# Side-chain swaps in a minibinder against CcmA

The binder covers a surface of the Desulfovibrio heme exporter protein CcmA that combines a cluster of aromatic side chains with loops offering exposed backbone. The binder is 74 residues long and meets this surface with two helices. Every structure and effect described here is computed by a predictive model, not measured.

Target sequence: MLQLVRVAKTYGVKVIFKDVSCAFAPGSVSLLVGGNGAGKSTLMRVMAGLSRPSAGEARLADNVRVGYLGHATFLYPGLTAMENLAFWRDACGLALSRKDIMAALERVGLEAHAQERAGVFSRGMAQRLNLARILMQEPSLLLLDEPGTGLDASSLALLRREVAEARSRDACVILISHDLAGDAPLADRLLALDGRRLAYDGPPAGYRPAGATAAPDKATDAATDSASGNAPANTADNDAAKAAAAMAHDASENPPDSAHEGRHDSGQASRHECGQEKACSAENSGTNGDASQGGPQCCA

Starting binder: MKSKEEIIKEFIQFLSMHYEFFKQWVSINLNRAIQKDSKESIEKFAKELAELIKRLAKLVEKRAKRTIKELEKA

Modelled complex:
Amino acid sequence: MLQLVRVAKTYGVKVIFKDVSCAFAPGSVSLLVGGNGAGKSTLMRVMAGLSRPSAGEARLADNVRVGYLGHATFLYPGLTAMENLAFWRDACGLALSRKDIMAALERVGLEAHAQERAGVFSRGMAQRLNLARILMQEPSLLLLDEPGTGLDASSLALLRREVAEARSRDACVILISHDLAGDAPLADRLLALDGRRLAYDGPPAGYRPAGATAAPDKATDAATDSASGNAPANTADNDAAKAAAAMAHDASENPPDSAHEGRHDSGQASRHECGQEKACSAENSGTNGDASQGGPQCCA
Amino acid sequence: MKSKEEIIKEFIQFLSMHYEFFKQWVSINLNRAIQKDSKESIEKFAKELAELIKRLAKLVEKRAKRTIKELEKA
């Protein structure tokens, strides 16, 4: 489904990570963990095809439909929930009716709010709407960048249920988590970025977070307390936002422009015009028989 | 009820998101076409790009007409 072969990513002289090799199968849930600035979001953007690796290869199988939920929201605050999903249906060329859009809202518990403007939504409601936007595209690879941050318990439970359901539909889920204990029960696998490398790849039960064991410089890690210890990588917020935008070139979230880390690359609608194979005409829509192929592979 | 300033701000937000979506779509689908590196994959990308541009142009046109009507009322 997705394969990384000796992937590296750099911005100027700054190495974000190197020599990352891993492969992901359908019907799996993987956690991606690491300290702030370890390059988790950068790696996920490479997985999504939003950013090219600086070395190595990121290989995505032809028929994979990517759904990416990043930090920036792709919701129009002046439009209702219903109007937001209708817009993204049209932009992605999905063959979904108004009833199908309402069903997408019901799935995430927003049916009673369908006619309310997204701009008045709580963070939990906005994330539910973002999730509906992504899920209505029927992704086979679901990439979630800290999707639970700031959510109340009910929205977290919904998110975790949807991850489990994606797995049961044979989708591949990769989840950047800040709540390892809460998310580990969902996962088959955990990948840890540390030291600019993939330092762990295995069962969640075998993972030992930094600071939980005899790290020789433990005092340093603990003292820097996750809050700021990784200075170089940490201006990374700015840096990751700006570097992803300014140096990365990729069409996804460059640049914050005057925008700040609004991370508008998040949740861009993927296009799945293969929505039910309207096979009615294979000519230009042409599919070349592969409309389903990634079609539309707009993970964006 | 909206001021002209609010109406313009909403249209600029719409255009900004439209542009970000377009950039992401191009990045993903061009990178896939390059990875496959065949005449067929390049032709498929070009066709899909043309279809995307048509859909986005329709959405921009609809939004612009709505914005003009709102400005006339404000």

In the binder's first helix, F14, M17 and F21 lie against the target's aromatic patch of F74, Y76, F87 and W88, while I28, N31 and R32 reach the region around target G49 and L60. From the second helix, R55 and L59 meet target A91 and its neighbours. Each mutant is made from, and compared with, the parent sequence, meaning the best design so far. All swaps are in the binder.

## K23L/R32L/R55K

In the prediction, K23L/R32L/R55K seems unfavorable to binding. In the parent sequence, R32 rests on target L60 and hydrogen-bonds to the target backbone at A61 and V64, R55 bonds to the backbone of target A91, and K23 has no consistent partner. The mutant cannot be placed reliably and is dropped. Leucine's inability to form side-chain hydrogen bonds may matter, though no swap is isolated.

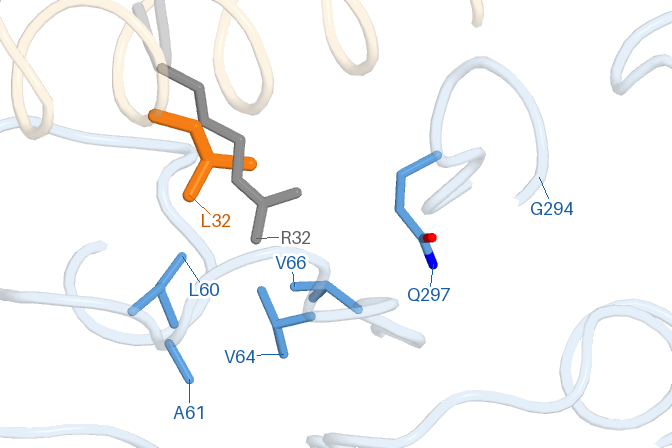
R32L near target L60, A61 and V64, with the old side chain gray, the new one orange and target residues blue. In every panel, a dashed line is a polar contact in that particular model; the text goes by what most predictions agree on, which may be fewer bonds.

## K44R

K44R yields a binder predicted to grip the target about as firmly as the parent sequence, which is retained. K44, in the second helix, forms a salt bridge with target D290, whereas the arginine finds no lasting partner in a different binding arrangement. The bridge appears dispensable.

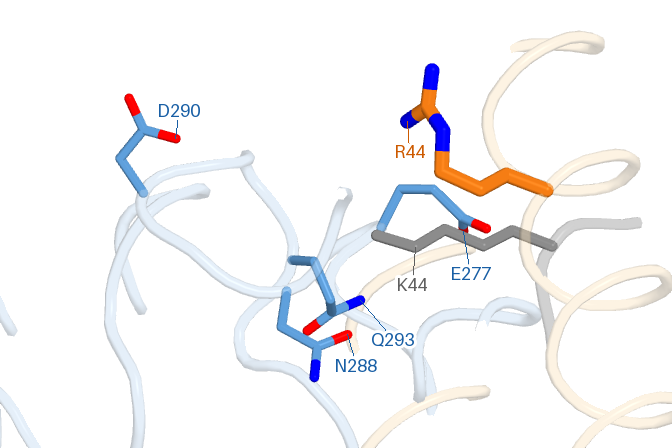
K44R with target N288, D290 and Q293.

## R32V/L59Y

R32V/L59Y is flagged for a predicted affinity loss and is set aside. Valine removes the arginine that bonds to the target backbone, and tyrosine replaces a leucine seated against target F87, D90 and A91. No dependable complex emerges. Losing R32 is again a plausible cause, but the bulkier tyrosine could also be responsible.

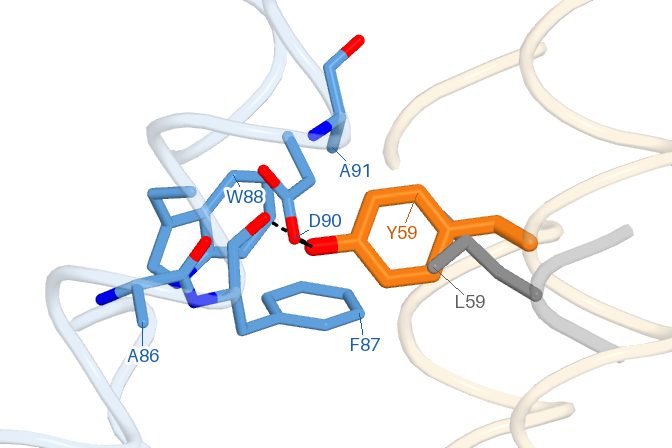
L59Y with target F87, D90 and A91.

## M17E

Introducing M17E is expected to lower binding sharply, so the parent sequence stands. M17 nestles among target F74, L75, Y76 and W88, and with glutamate there the binder has no convincing placement. Burying a negative charge among these largely nonpolar side chains is probably costly.

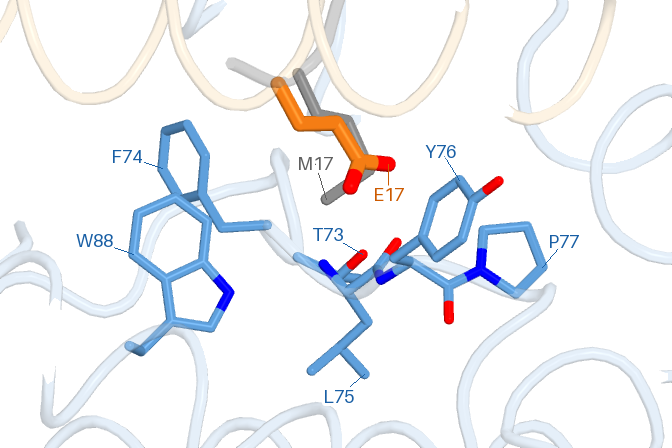
M17E with target F74, L75, Y76 and W88.

## F14R/E20T/E51R

F14R/E20T/E51R seems inconsequential for predicted binding and is not adopted. The binder sits differently, with position 14 trading target Y76 and F87 for L79. T20 lies against target F74 and A248, where glutamate only grazed F74 and Q268, and position 51 stays unengaged. Gains and losses may offset each other.

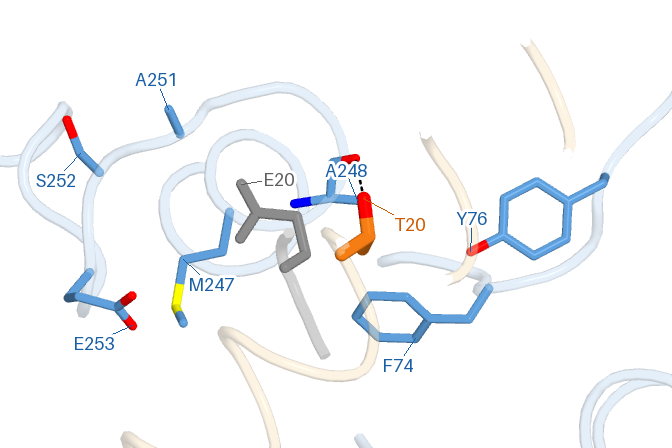
E20T with target F74, Y76 and A248.

## F21K/K23Y/I28V

F21K/K23Y/I28V yields a binder modelled to grip far less firmly than the parent sequence, and it is discarded. F21 normally contacts target W88, A91 and C92, I28 covers target G49 and L50, and K23 lacks a stable contact. The mutant's position is unresolved. A charge at 21 and a shorter side chain at 28 could both weaken nonpolar packing, but their effects cannot be separated.

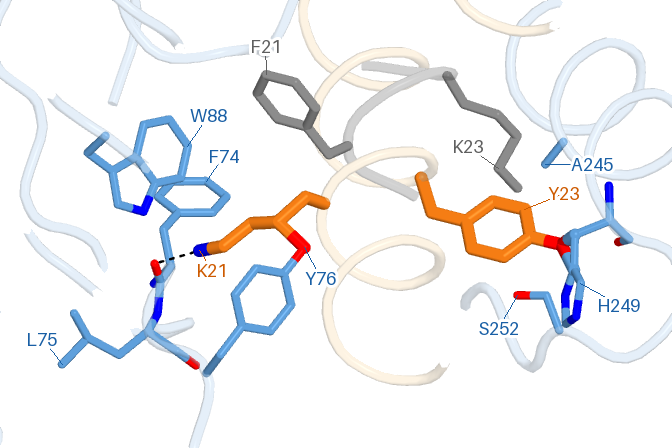
F21K and K23Y with target F74, Y76 and W88.

## M17I

M17I is flagged for a predicted affinity gain and enters the parent sequence. The binder adopts a different arrangement, in which isoleucine keeps target F74 and Y76 but gives up L75 and W88. The contacts alone do not explain the gain. Together with M17E, the result suggests that this site needs a nonpolar side chain and is sensitive to its shape.

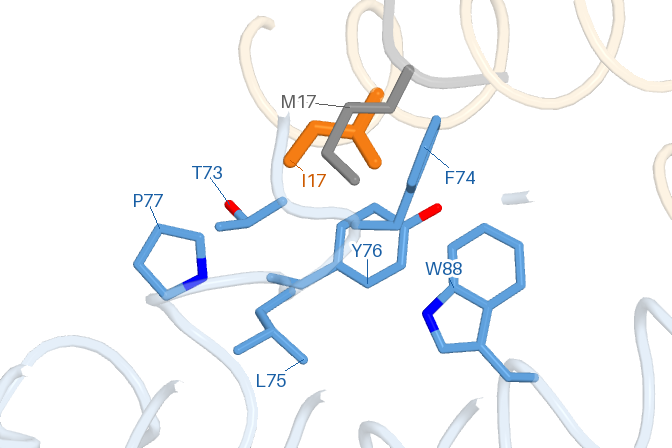
M17I with target F74, L75, Y76 and W88.

## I28M

Introducing I28M is predicted to raise binding, and the swap is carried forward. Isoleucine contacts target L50, while methionine also reaches V66 and Q297, plausibly because it is longer and more flexible. As the binder shifts, its Q24 and N29 pick up target A300 and Q297, respectively. Binder F21 leaves target A300, and binder S27 and Q35 lose hydrogen bonds to the target backbone.

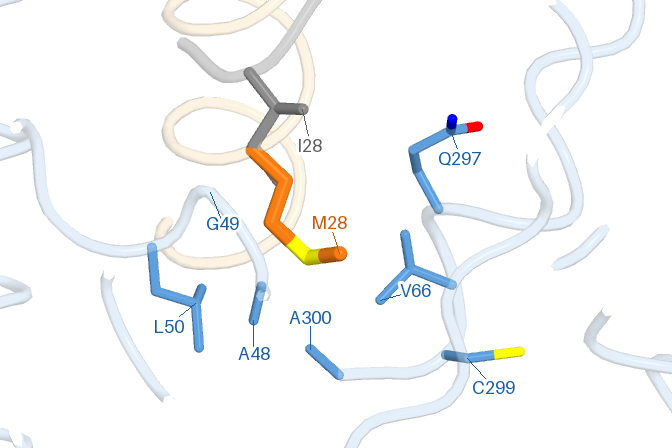
I28M with target L50, V66 and Q297.

## M28T

Placed in the parent sequence, M28T seems strongly unfavorable to computed binding. Threonine touches target G49 in place of L50, V66 and Q297, and binder N29 also loses target Q297 as the binder moves. A short, polar side chain probably cannot fill the space that methionine occupies, and M28 stays.

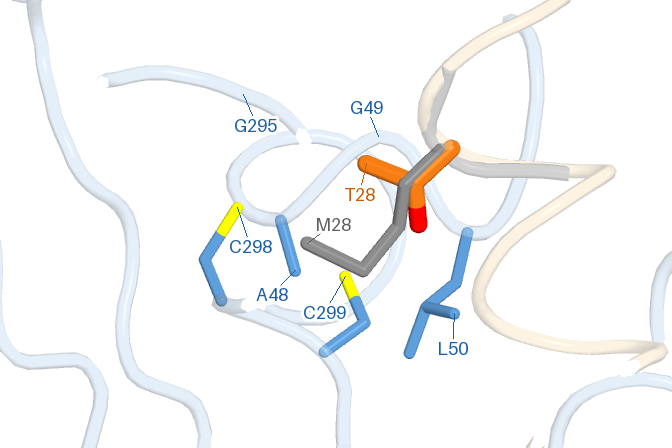
M28T with target A48, G49 and L50, the old binder superimposed on the new pose.

## N31D

N31D yields a binder expected to hold the target much less firmly, so N31 is kept. Asparagine hydrogen-bonds to the backbone of target G49 and leans on target R52. Aspartate keeps the R52 contact and adds a salt bridge to it, but the backbone bond disappears, and binder Q24 and N29 lose contacts in the accompanying shift. The amide's hydrogen-bond donor, which aspartate lacks, may be worth more here than a charge pair.

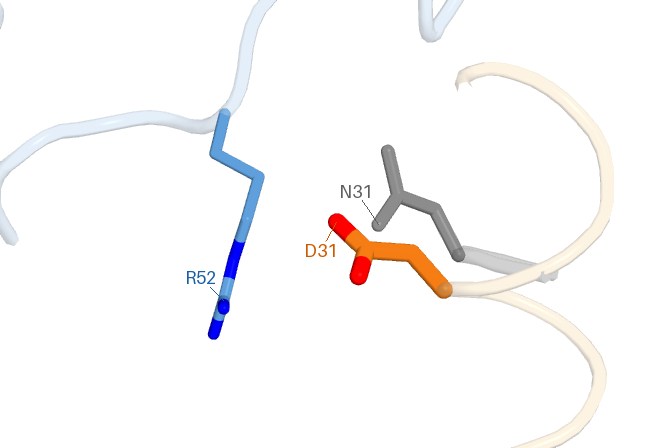
N31D with target R52, the old binder superimposed on the new pose.

## K2H/F21I

K2H/F21I is flagged for a large predicted affinity loss and is not retained. F21 contacts target F74, W88 and C92, whereas isoleucine in the shifted binder contacts target F87, W88 and C299. Position 2, in a loop, goes from no regular contact to brushing target R117. Loss of the ring beside target F74 and W88 is the likelier cause, although it is not tested alone.

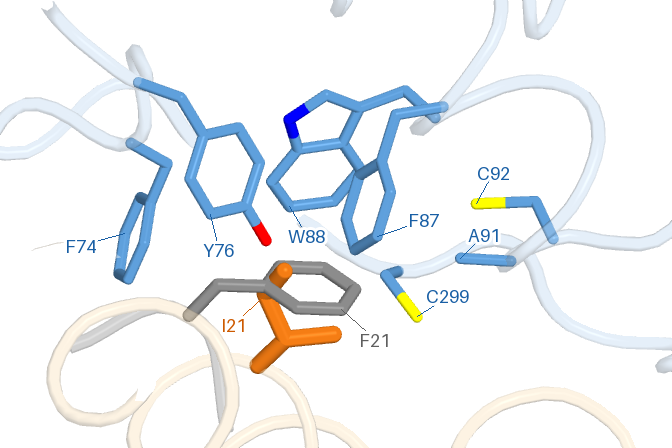
F21I with target F74, F87, W88 and C92.

## F21W/S27T/N29Y

Introducing F21W/S27T/N29Y raises modelled binding, and all three swaps join the parent sequence. Tryptophan keeps target F74 and W88 while leaving C92, and T27 rests on target L50 as serine did. Y29 only skims target residues 296 to 299, where asparagine lay against Q297. The binder shifts, and its R32 loses the bond to target A61. A broader ring against the aromatic patch may help, but the gain belongs to the set.

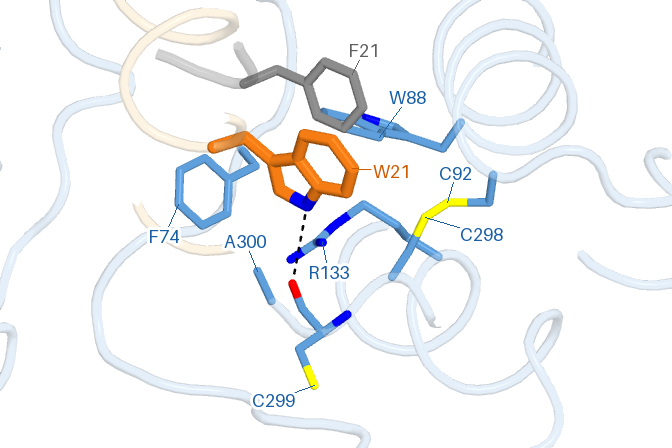
F21W with target F74, W88 and C92.

## H18T/E20D

H18T/E20D seems favorable to predicted binding, and both swaps are kept. H18, in the first helix, makes only glancing contact with target Y76 and F87, while threonine hydrogen-bonds to Y76. Position 20 remains at the fringe of target F74, and binder L56 eases off target A91 as the binder adjusts. The new hydrogen bond is a reasonable explanation, though E20D may contribute.

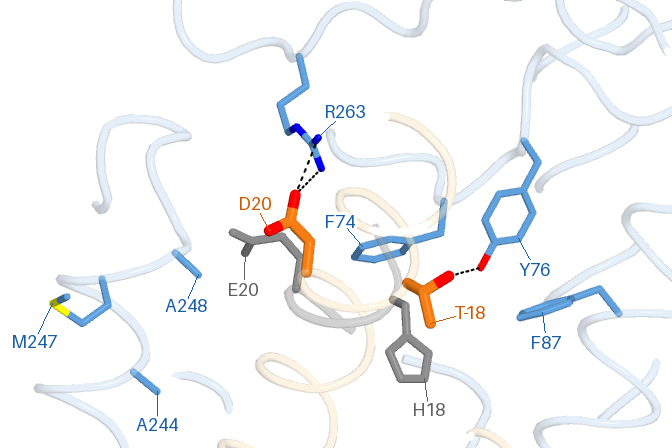
H18T and E20D with target F74, Y76 and F87.

## K44A

K44A yields a binder computed to grip about as firmly as the parent sequence, which stays unchanged. Lysine here only brushes target N63 and S292, and alanine is similarly marginal at target S285. With a shift, binder Q24 gains target H272 and binder W25 loses its bond to the backbone of target Q297. As with K44R, position 44 appears to matter little.

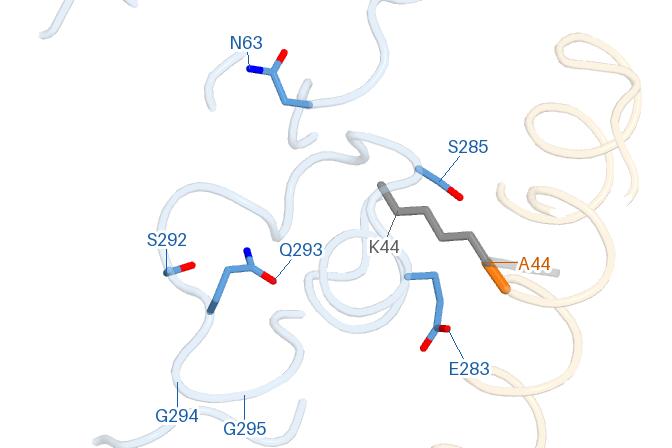
K44A with target N63, S285 and S292.

## K36N

K36N registers as a possible neutral change in predicted affinity and is not carried forward. The salt bridge from K36, in the first helix, to target D62 becomes a hydrogen bond, with some movement of the binder. A neutral polar partner apparently serves this aspartate about as well as a charged one.

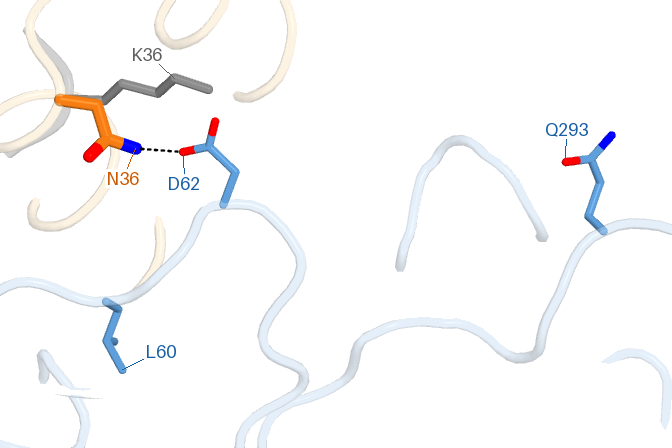
K36N with target L60, D62 and Q293.

## L56F/K62H/R66H

Introducing L56F/K62H/R66H into the second helix is expected to lower binding, and the parent sequence is kept. Phenylalanine presses against target F87, W88 and A91, where leucine scarcely reached F87 and A91. Histidine at 66 loses arginine's salt bridge to target E83, and binder position 62 has no persistent partner either way. The lost bridge, or the shift that accompanies the swaps, may outweigh the added packing.

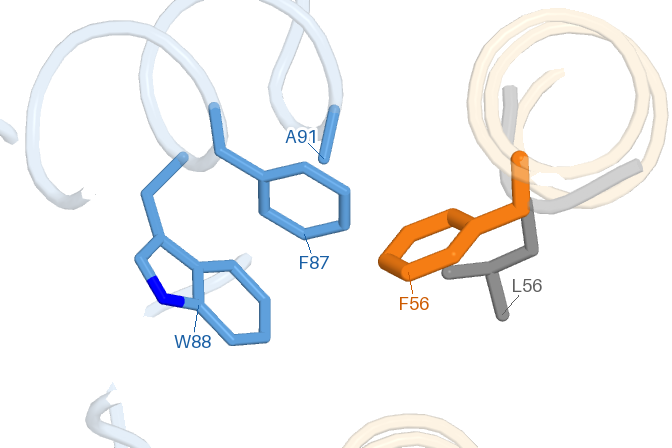
L56F with target F87, W88 and A91.

## The resulting design

The best design carries M17I/H18T/E20D/F21W/S27T/I28M/N29Y. It is predicted to bind far better than the starting binder, and its interface is modelled with confidence.

Final binder: MKSKEEIIKEFIQFLSITYDWFKQWVTMYLNRAIQKDSKESIEKFAKELAELIKRLAKLVEKRAKRTIKELEKA

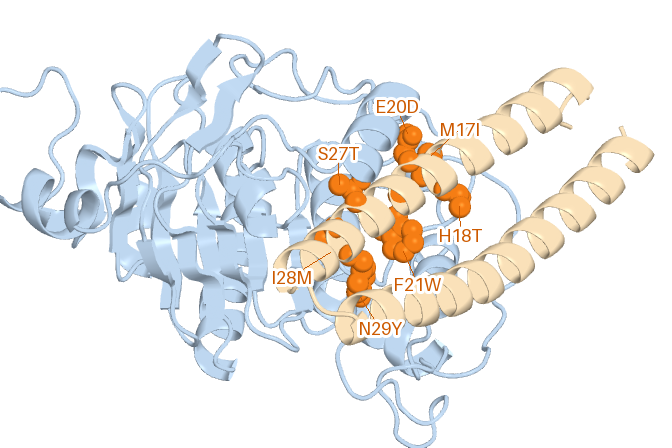
The whole final complex, with the target pale blue, the binder pale orange and side chains that differ from the start as orange spheres.

## What CcmA wants from a binder

The predictions favor a first helix that presents nonpolar side chains to the target's aromatic patch: isoleucine at 17 against F74 and Y76, and an aromatic ring at 21 against F74 and W88. They also favor a long, flexible methionine at 28, reaching target V66. Tryptophan at 21 and a threonine at 18 that bonds to target Y76 belong to the best design, though each arrives with other swaps.

Around this core, the favored polar contacts run from binder N31 to the backbone of target G49 and, on less direct evidence, from R32 to the backbone of target V64 and from R66 to target E83. The best design also keeps R55 and L59 beside target A91. Binder positions 36 and 44 tolerate the swaps tried.

The predictions argue against a negative charge at 17 or 31, a short polar side chain at 28 and, probably, removing the ring at 21 or the arginine at 32. An added salt bridge or extra packing does not by itself secure better predicted binding when an existing polar contact is lost.